# Side-chain fit in a nanobody against a Trm112 family protein

This site on the Trm112 family protein from Nitrosarchaeum sp. poses a mixed chemical problem. A binder must cover leucine, isoleucine, methionine and proline side chains, many of them on loops, while accommodating polar backbone groups, a lysine and a histidine.

Target sequence: MNKTLIDILACPIDKNHPLELYEIKEKNNVVSEGVLFCPKCSRFYPIIEEIPIMLPDELRNKEQEIEFLTNNKRNLPEKIITMANPWHL

Starting nanobody: EVQLVESGGGLVQPGGSLRLSCAASGFYSIFALESWVRQAPGKGLEWVSYILIIGGRTNYADSVKGRFTISRDNSKNTLYLQMNSLRAEDTASYYCARDSFVPGGEDVWGQGTLVTVSS

A model of the two together, with the target as the first chain:
């Protein structure tokens, strides 16, 4: 994800802007892995392979997202890992 | 204001193919999710497929995997659904939808196009 997109993107659910960006991996000034977090509804949105996966809850894959959180729990704050919507560790 | 218009529905025999189109007009942003949703007669809404416009990531409901392909022509701002190996169970009104990821963005639905799969 290009970091300048944080100036544009809003939560797909409540349209809240800005979102919080948490970088896990960066390549050539692009976030390749990370999280977009909505401070209004506490939803997290994974960034995978440079793409922010900004899906409504019913289209999300819980098992894949739980695995994502498990693999990255050292690199993310507790408000995401243990408290985020729609699910957490 | 974004408007979505579906076309390409009709009567088709089992095993046949159709391509649905969803033309978007008005202001639009590439920071959006576009999807196909269908409603069979007397039933609720069933999600069919989506595309994240940024990155081109797609997904499908299990009931259509391997038979349906979602795609987009960015130059025409048009979403497509290629439907192959059609079955009677695919009979439905097909809607396109757009969910926005920008401040003040609108979530919009098309009017739908009817697909009937019958002998």
């Amino acid at each position: 994800m290009n970091k300048t997109l944080i100036d544009i993107l809003a939560c797909p659910i409540d349209k809240n802007h800005p979102l919080e960006l948490y970088e896990i991996k960066e390549k050539n000034n692009v976030v390749s892995e990370g999280v977009l977090f909505c401070p209004k509804c506490s939803r997290f949105y994974p960034i995978i392979e440079e793409i922010p996966i900004m899906l409504p809850d019913e289209l999300r894959n819980k098992e894949q997202e739980i695995e994502f959180l498990t693999n990255n729990k050292r690199n993310l704050p507790e408000k995401i890992i243990t408290m985020a919507n729609p699910w957490h560790l | 204001e974004v408007q979505l218009v579906e076309s390409g529905g009709g009567l088709v025999q089992p095993g046949g193919s159709l391509r649905l189109s969803c033309a978007a007009s008005g202001f639009y942003s590439i920071f959006a999710l576009e999807s196909w949703v269908r409603q069979a007669p007397g039933k609720g809404l069933e999600w069919v497929s989506y595309i994240l416009i940024i990155g081109g990531r797609t997904n499908y409901a299990d009931s259509v995997k391997g038979r349906f392909t979602i795609s987009r022509d960015n130059s025409k701002n048009t979403l497509y659904l290629q439907m192959n190996s059609l079955r009677a169970e695919d009979t439905a009104s097909y809607y396109c939808a757009r969910d926005s990821f920008v401040p003040g963005g609108e979530d919009v639905w098309g009017q739908g196009t009817l697909v009937t799969v019958s002998s």

All structures and outcomes here are computed predictions, untested by experiment. Numbering is sequential along each chain and follows no antibody scheme.

In the starting nanobody, Phe31 of CDR1 lies against target Leu5, Ile8 and Leu9. Leu33, framework Trp47 and the CDR2 residues Tyr50, Leu52 and Arg57 together cover target Ile53, Leu55, Pro56 and Leu59. CDR3 adds further packing, hydrogen bonds and a salt bridge. Each variant is compared with its parent, the best design so far.

## Tyr50Trp and Phe101Met

With Tyr50Trp and Phe101Met, the variant ranks about level with the parent, which stays. Trp50 covers target Leu55 and Leu59 as tyrosine does, suggesting that either aromatic ring serves. In CDR3, Met101 keeps the backbone hydrogen bond to target Ala10 and the contact with target Met54, but loses target Pro12.

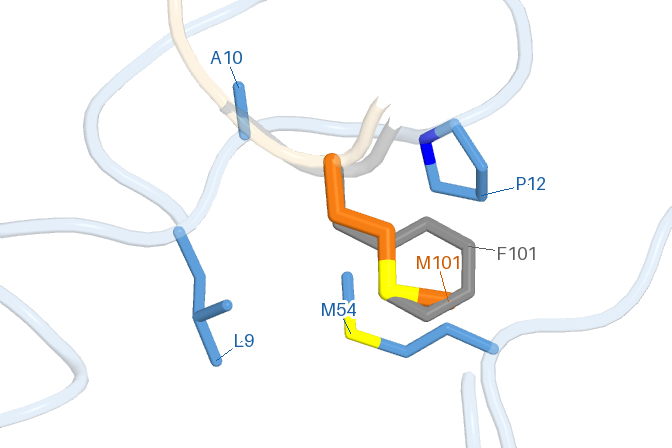
Phe101Met near target Leu9, Ala10, Pro12 and Met54, with the old side chain gray, the new one orange and target residues blue. Only one of the repeated predictions is pictured each time, with dashes for its possible hydrogen bonds; a bond that most other predictions lack is treated as absent in the text.

## Ser100Ile and Phe101Leu

Computed binding goes down with Ser100Ile and Phe101Leu. Both positions retain their contacts, including the backbone hydrogen bond from residue 100 to target Lys15. Elsewhere, binder Val102 gains target Ile8 and binder Leu52 loses target Ile53, an exchange that does not clearly explain the decline.

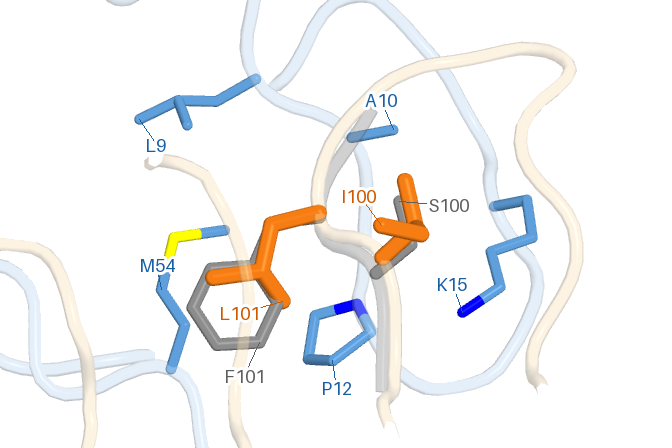
Ser100Ile and Phe101Leu beside target Ala10, Pro12, Lys15 and Met54.

## Val102Leu and Pro103Trp

The CDR3 pair Val102Leu and Pro103Trp ranks far lower. In the parent, Val102 only grazes the target, while Pro103 rests on target Ala10 and His17. The variant has no reliable binding pose, possibly because two enlarged neighbours crowd the loop.

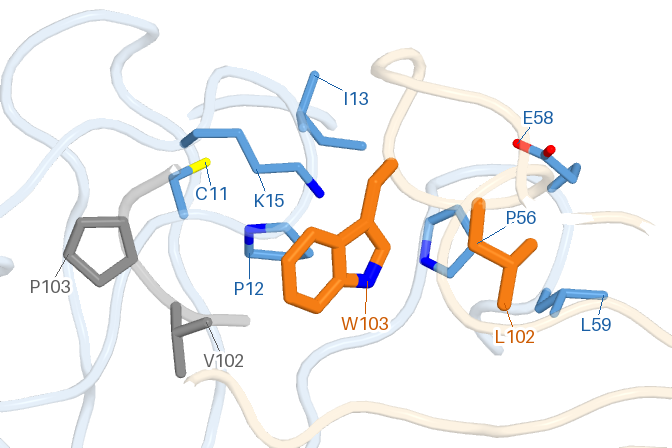
Val102Leu and Pro103Trp overlaid on the parent's pose, with target Pro12, Lys15 and Pro56.

## Gly55Val and Phe101Val

Gly55Val with Phe101Val sends computed binding sharply down, and the nanobody cannot be placed with confidence. Valine may be too bulky for CDR2 Gly55, which brushes target Ile51, or too short to replace the ring against target Pro12 and Met54.

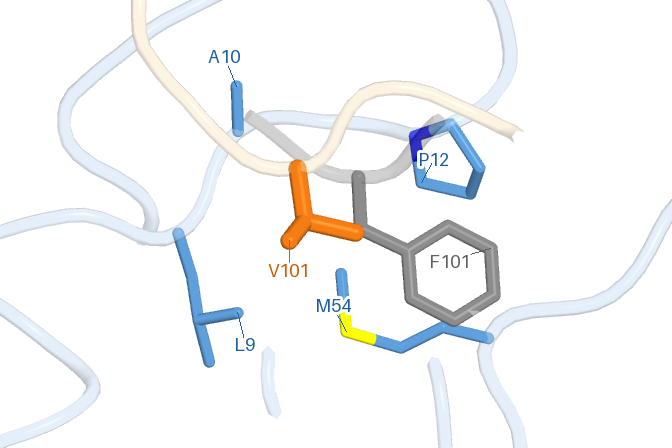
Phe101Val with target Leu9, Ala10, Pro12 and Met54.

## Asp99Tyr and Pro103Ala

Asp99Tyr and Pro103Ala leave the ranking essentially unchanged and are not kept. Asp99 in CDR3 lightly touches target Pro56, and tyrosine finds no steady partner. Ala103 loses target Ala10, keeps target His17 and forms a backbone hydrogen bond with target Ile8, plausibly through the amide hydrogen that proline lacks.

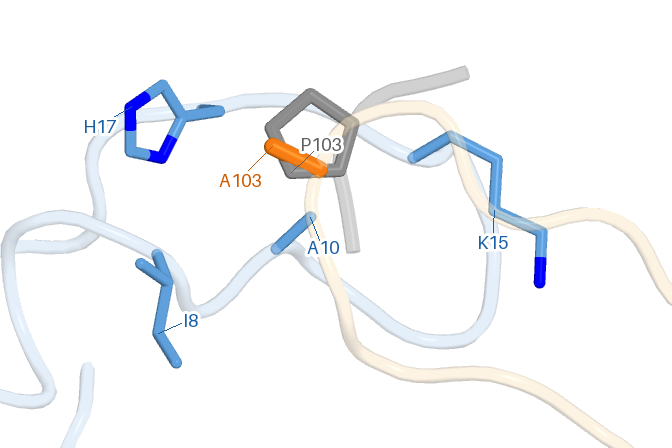
Pro103Ala beside target Ile8, Ala10 and His17.

## Tyr50Leu and Pro103Leu

The variant carrying Tyr50Leu and Pro103Leu ranks far below the parent. No dependable complex emerges, so the cause is uncertain. It could be the loss of the ring covering target Leu55 and Leu59, or a poor fit of leucine near target Ala10 and His17.

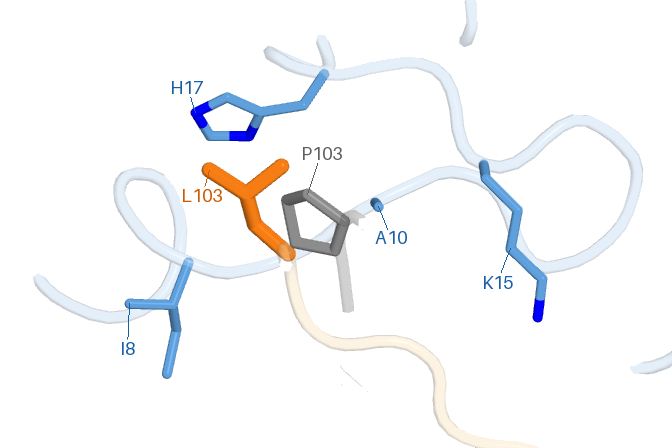
Pro103Leu near target Ile8, Ala10 and His17.

## Leu33Ile and Tyr50Arg

Computed binding falls steeply with Leu33Ile and Tyr50Arg, leaving no trustworthy pose. Both original residues touch target Leu55. A charge on this hydrophobic patch is probably costly, though the altered branching at binder position 33 may also matter.

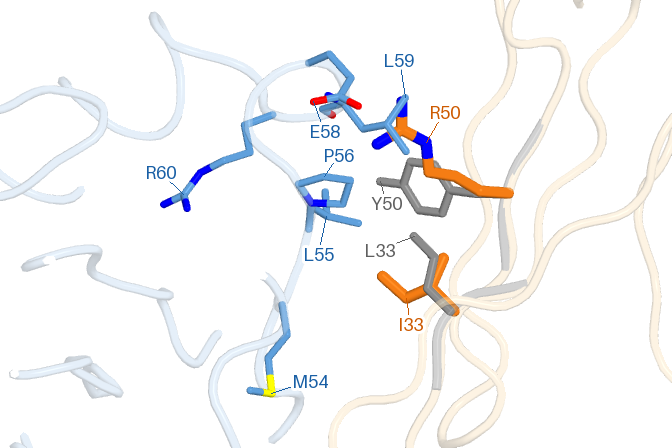
Leu33Ile and Tyr50Arg overlaid on the parent's pose, with target Leu55, Pro56 and Leu59.

## Phe101Ile and Pro103Arg

Together, Phe101Ile and Pro103Arg rank about the same as the parent, which is retained. Ile101 trades target Pro12 for target Leu9. Arg103 leaves target Ala10 but packs against and hydrogen-bonds with target Ile8 and His17, and binder Val102 also reaches that isoleucine. Losses may offset these gains: binder Phe31 releases target Leu9, and binder Leu52 releases target Ile53 and Leu55.

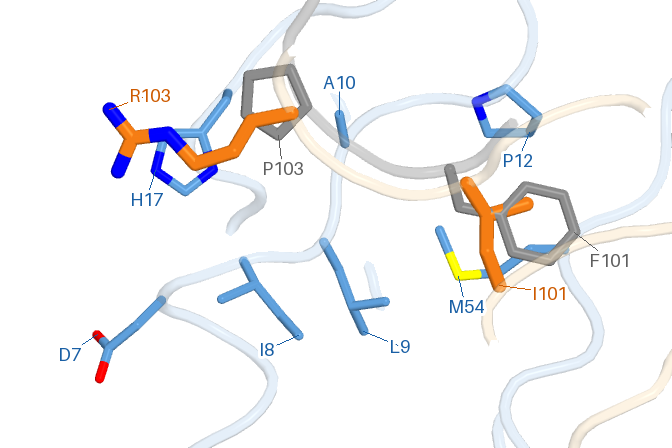
Phe101Ile and Pro103Arg among target Ile8, Leu9, His17 and Met54.

## Leu33Pro and Leu52Phe

Combining Leu33Pro with Leu52Phe ranks far lower, with no well-defined docking. The two leucines normally cover target Ile53, Leu55 and Pro56. Proline may distort the CDR1 backbone, or phenylalanine may overfill the space.

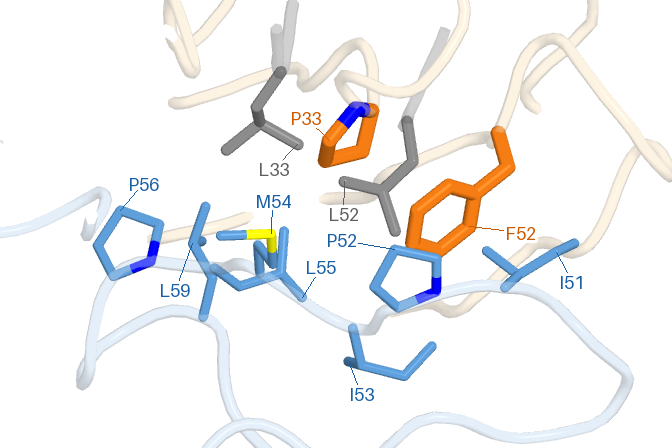
Leu33Pro and Leu52Phe with target Ile53, Leu55 and Pro56.

## Ile54Arg

Ile54Arg in CDR2 lowers computed binding. Isoleucine only skims target Ile51, and arginine merely brushes target Leu5 and Ile51, while binder Leu52 loses target Leu55. These nonpolar surroundings seem to offer a charge nothing.

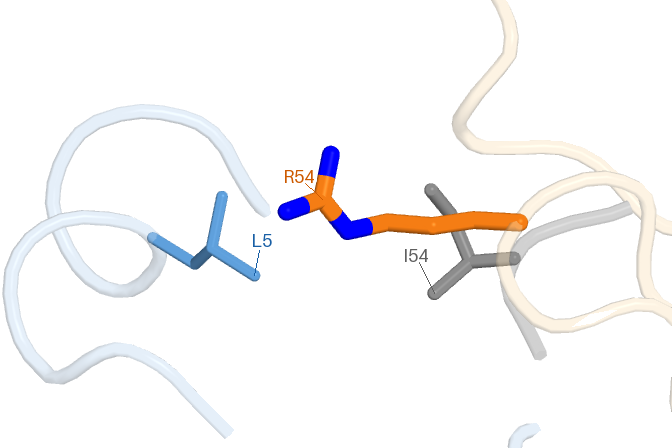
Ile54Arg near target Leu5.

## Gly55Thr

Gly55Thr alone ranks far lower and yields no credible pose. As valine here also accompanies a large drop, CDR2 probably needs glycine's small size or backbone freedom beside target Ile51.

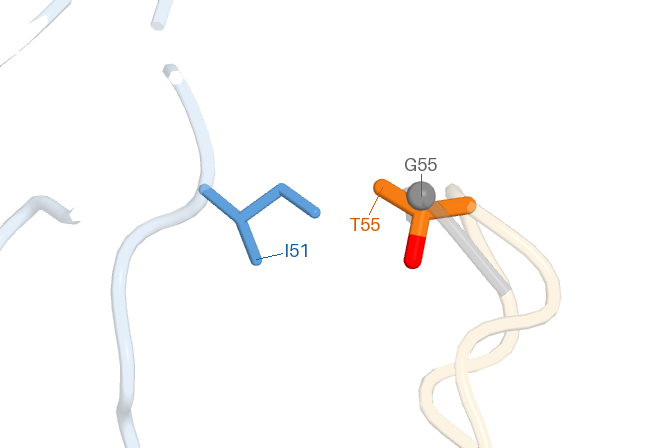
Gly55Thr beside target Ile51.

## Asp107Val

Computed binding goes down with Asp107Val in CDR3. The salt bridge from this position to target Lys15 disappears, and valine makes no lasting contact. Binder Asp99 pairs with the lysine instead, apparently without making up the loss.

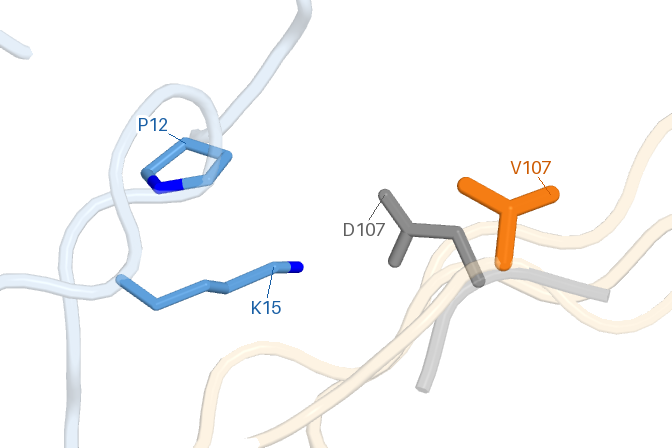
Asp107Val with target Pro12 and Lys15.

## Phe101Ile

On its own, Phe101Ile ranks lower. Isoleucine keeps the ring's partners and adds target Leu9, while binder Leu52 loses target Leu55, so the contacts give no clear reason. The level result when Pro103Arg accompanies it suggests that arginine compensates.

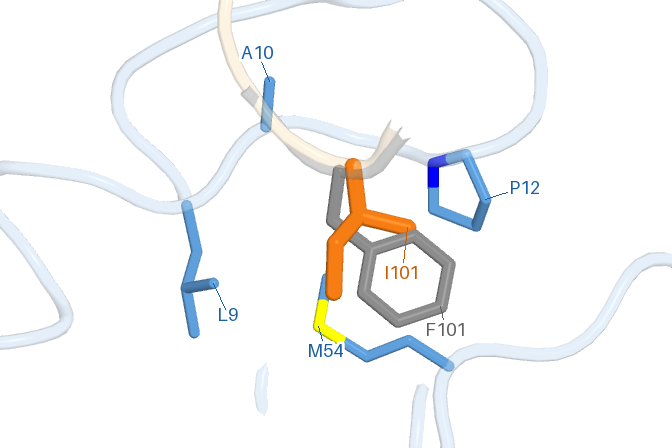
Phe101Ile among target Leu9, Ala10, Pro12 and Met54.

## Tyr50Ser and Phe101Tyr

Tyr50Ser with Phe101Tyr ranks far lower, and its binding pose is unresolved. Serine is probably too small to span target Leu55 and Leu59, although an added hydroxyl near target Pro12 and Met54 could contribute.

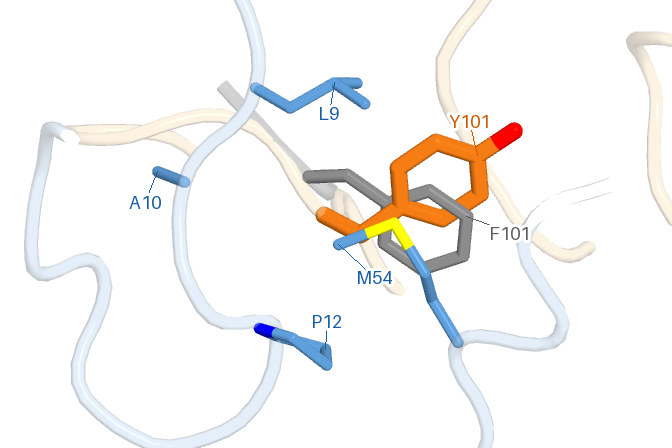
Phe101Tyr overlaid on the parent's pose, with target Ala10, Pro12 and Met54.

## Ile30Asp and Pro103Val

With Ile30Asp and Pro103Val, the variant ranks higher and becomes the parent. Val103 gives up target Ala10, keeps target His17, and engages target Ile8 through packing and a backbone hydrogen bond. Binder Ile54 settles onto target Ile51, while binder Leu52 loses target Leu55. Position 30 in CDR1 has no steady target contact before or after, but an indirect effect is possible, so neither substitution earns sole credit.

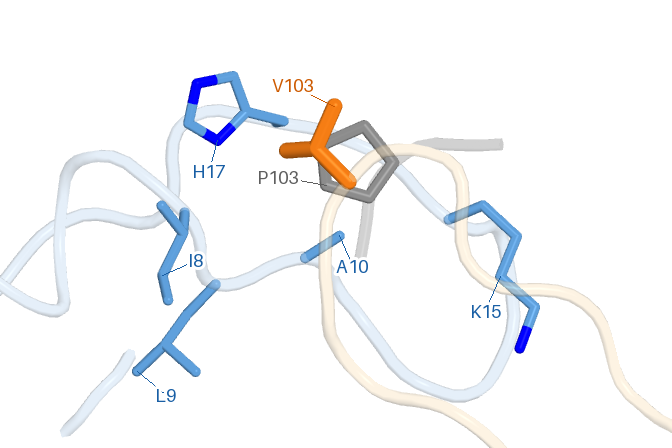
Pro103Val beside target Ile8, Ala10 and His17.

## Phe101Trp and Val103Pro

Computed binding goes up with Phe101Trp and Val103Pro, and both carry forward alongside Asp30. Like the parent's phenylalanine, Trp101 contacts target Leu9 and Met54 and bonds to the backbone of target Ala10. It loses target Pro12 but adds a hydrogen bond to the backbone of target Met54, presumably from the indole NH.

Restored Pro103 exchanges target Ile8 for target Ala10. Binder Arg57 gains a salt bridge with target Glu49, and binder Ile54 loses its packing against target Ile51. Tryptophan's ability to pack and donate a hydrogen bond is a plausible source of the gain, though it is not tested alone.

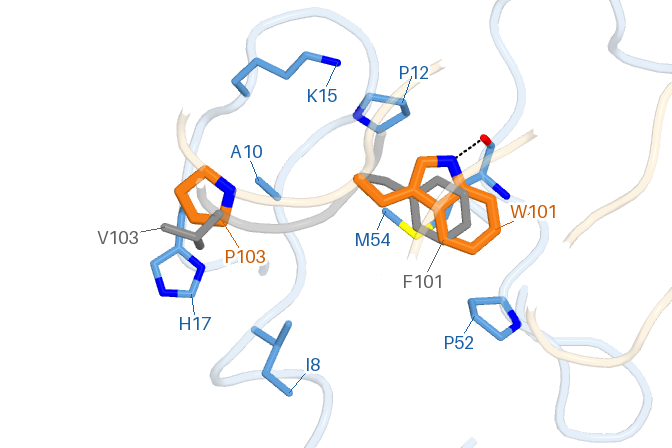
Phe101Trp and Val103Pro among target Ile8, Ala10, His17 and Met54.

## Asp99Ile

Asp99Ile ranks higher and is kept. Where aspartate scarcely reaches target Pro56, isoleucine sits against both target Pro12 and Pro56. Covering these nonpolar rings appears to outweigh two losses: the contact of binder Leu33 with target Pro56, and the salt bridge from binder Arg57 to target Glu49.

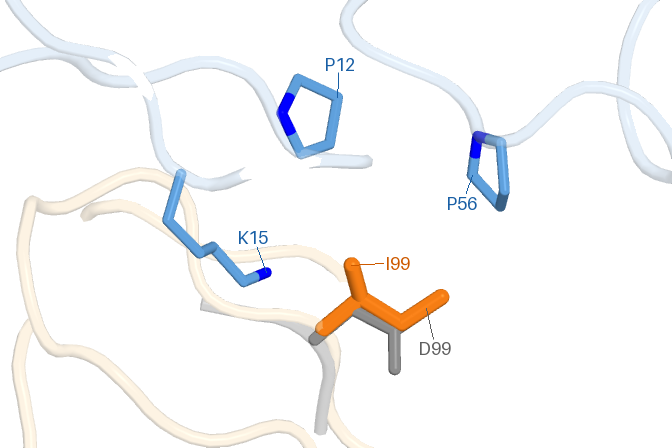
Asp99Ile with target Pro12, Lys15 and Pro56.

## Ile30Asp, Asp99Ile and Phe101Trp together

The best design carries these three substitutions, ranks far higher than the start and has a confidently predicted interface.

Final sequence: EVQLVESGGGLVQPGGSLRLSCAASGFYSDFALESWVRQAPGKGLEWVSYILIIGGRTNYADSVKGRFTISRDNSKNTLYLQMNSLRAEDTASYYCARISWVPGGEDVWGQGTLVTVSS

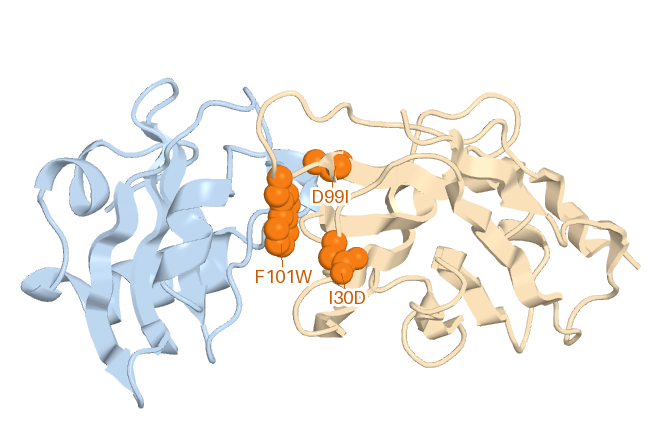
The final complex, with the target pale blue, the binder pale orange and side chains that differ from the start as orange spheres.

The predictions favor broad hydrophobic coverage with a few well-placed polar bonds. In CDR3, that means isoleucine at 99 against target Pro12 and Pro56, and tryptophan at 101 against target Leu9, Pro52 and Met54, hydrogen-bonded to the target backbone. Binder Asp107 and the Ser100 backbone hold target Lys15. Position 103 is more permissive: proline, alanine, valine and arginine all appear in variants that match or beat their parent.

Outside CDR3, the favored design keeps Phe31 on target Leu5, Ile8 and Leu9, with Leu33, Trp47, Leu52, Arg57 and an aromatic residue at 50 over target Ile53, Leu55 and Leu59. Single substitutions argue against threonine at binder position 55, arginine at 54, isoleucine at 101 and valine in place of the acid at 107. Paired substitutions warn, less conclusively, against removing the ring at 50, reshaping Leu33 or Leu52, and enlarging 102 and 103 together.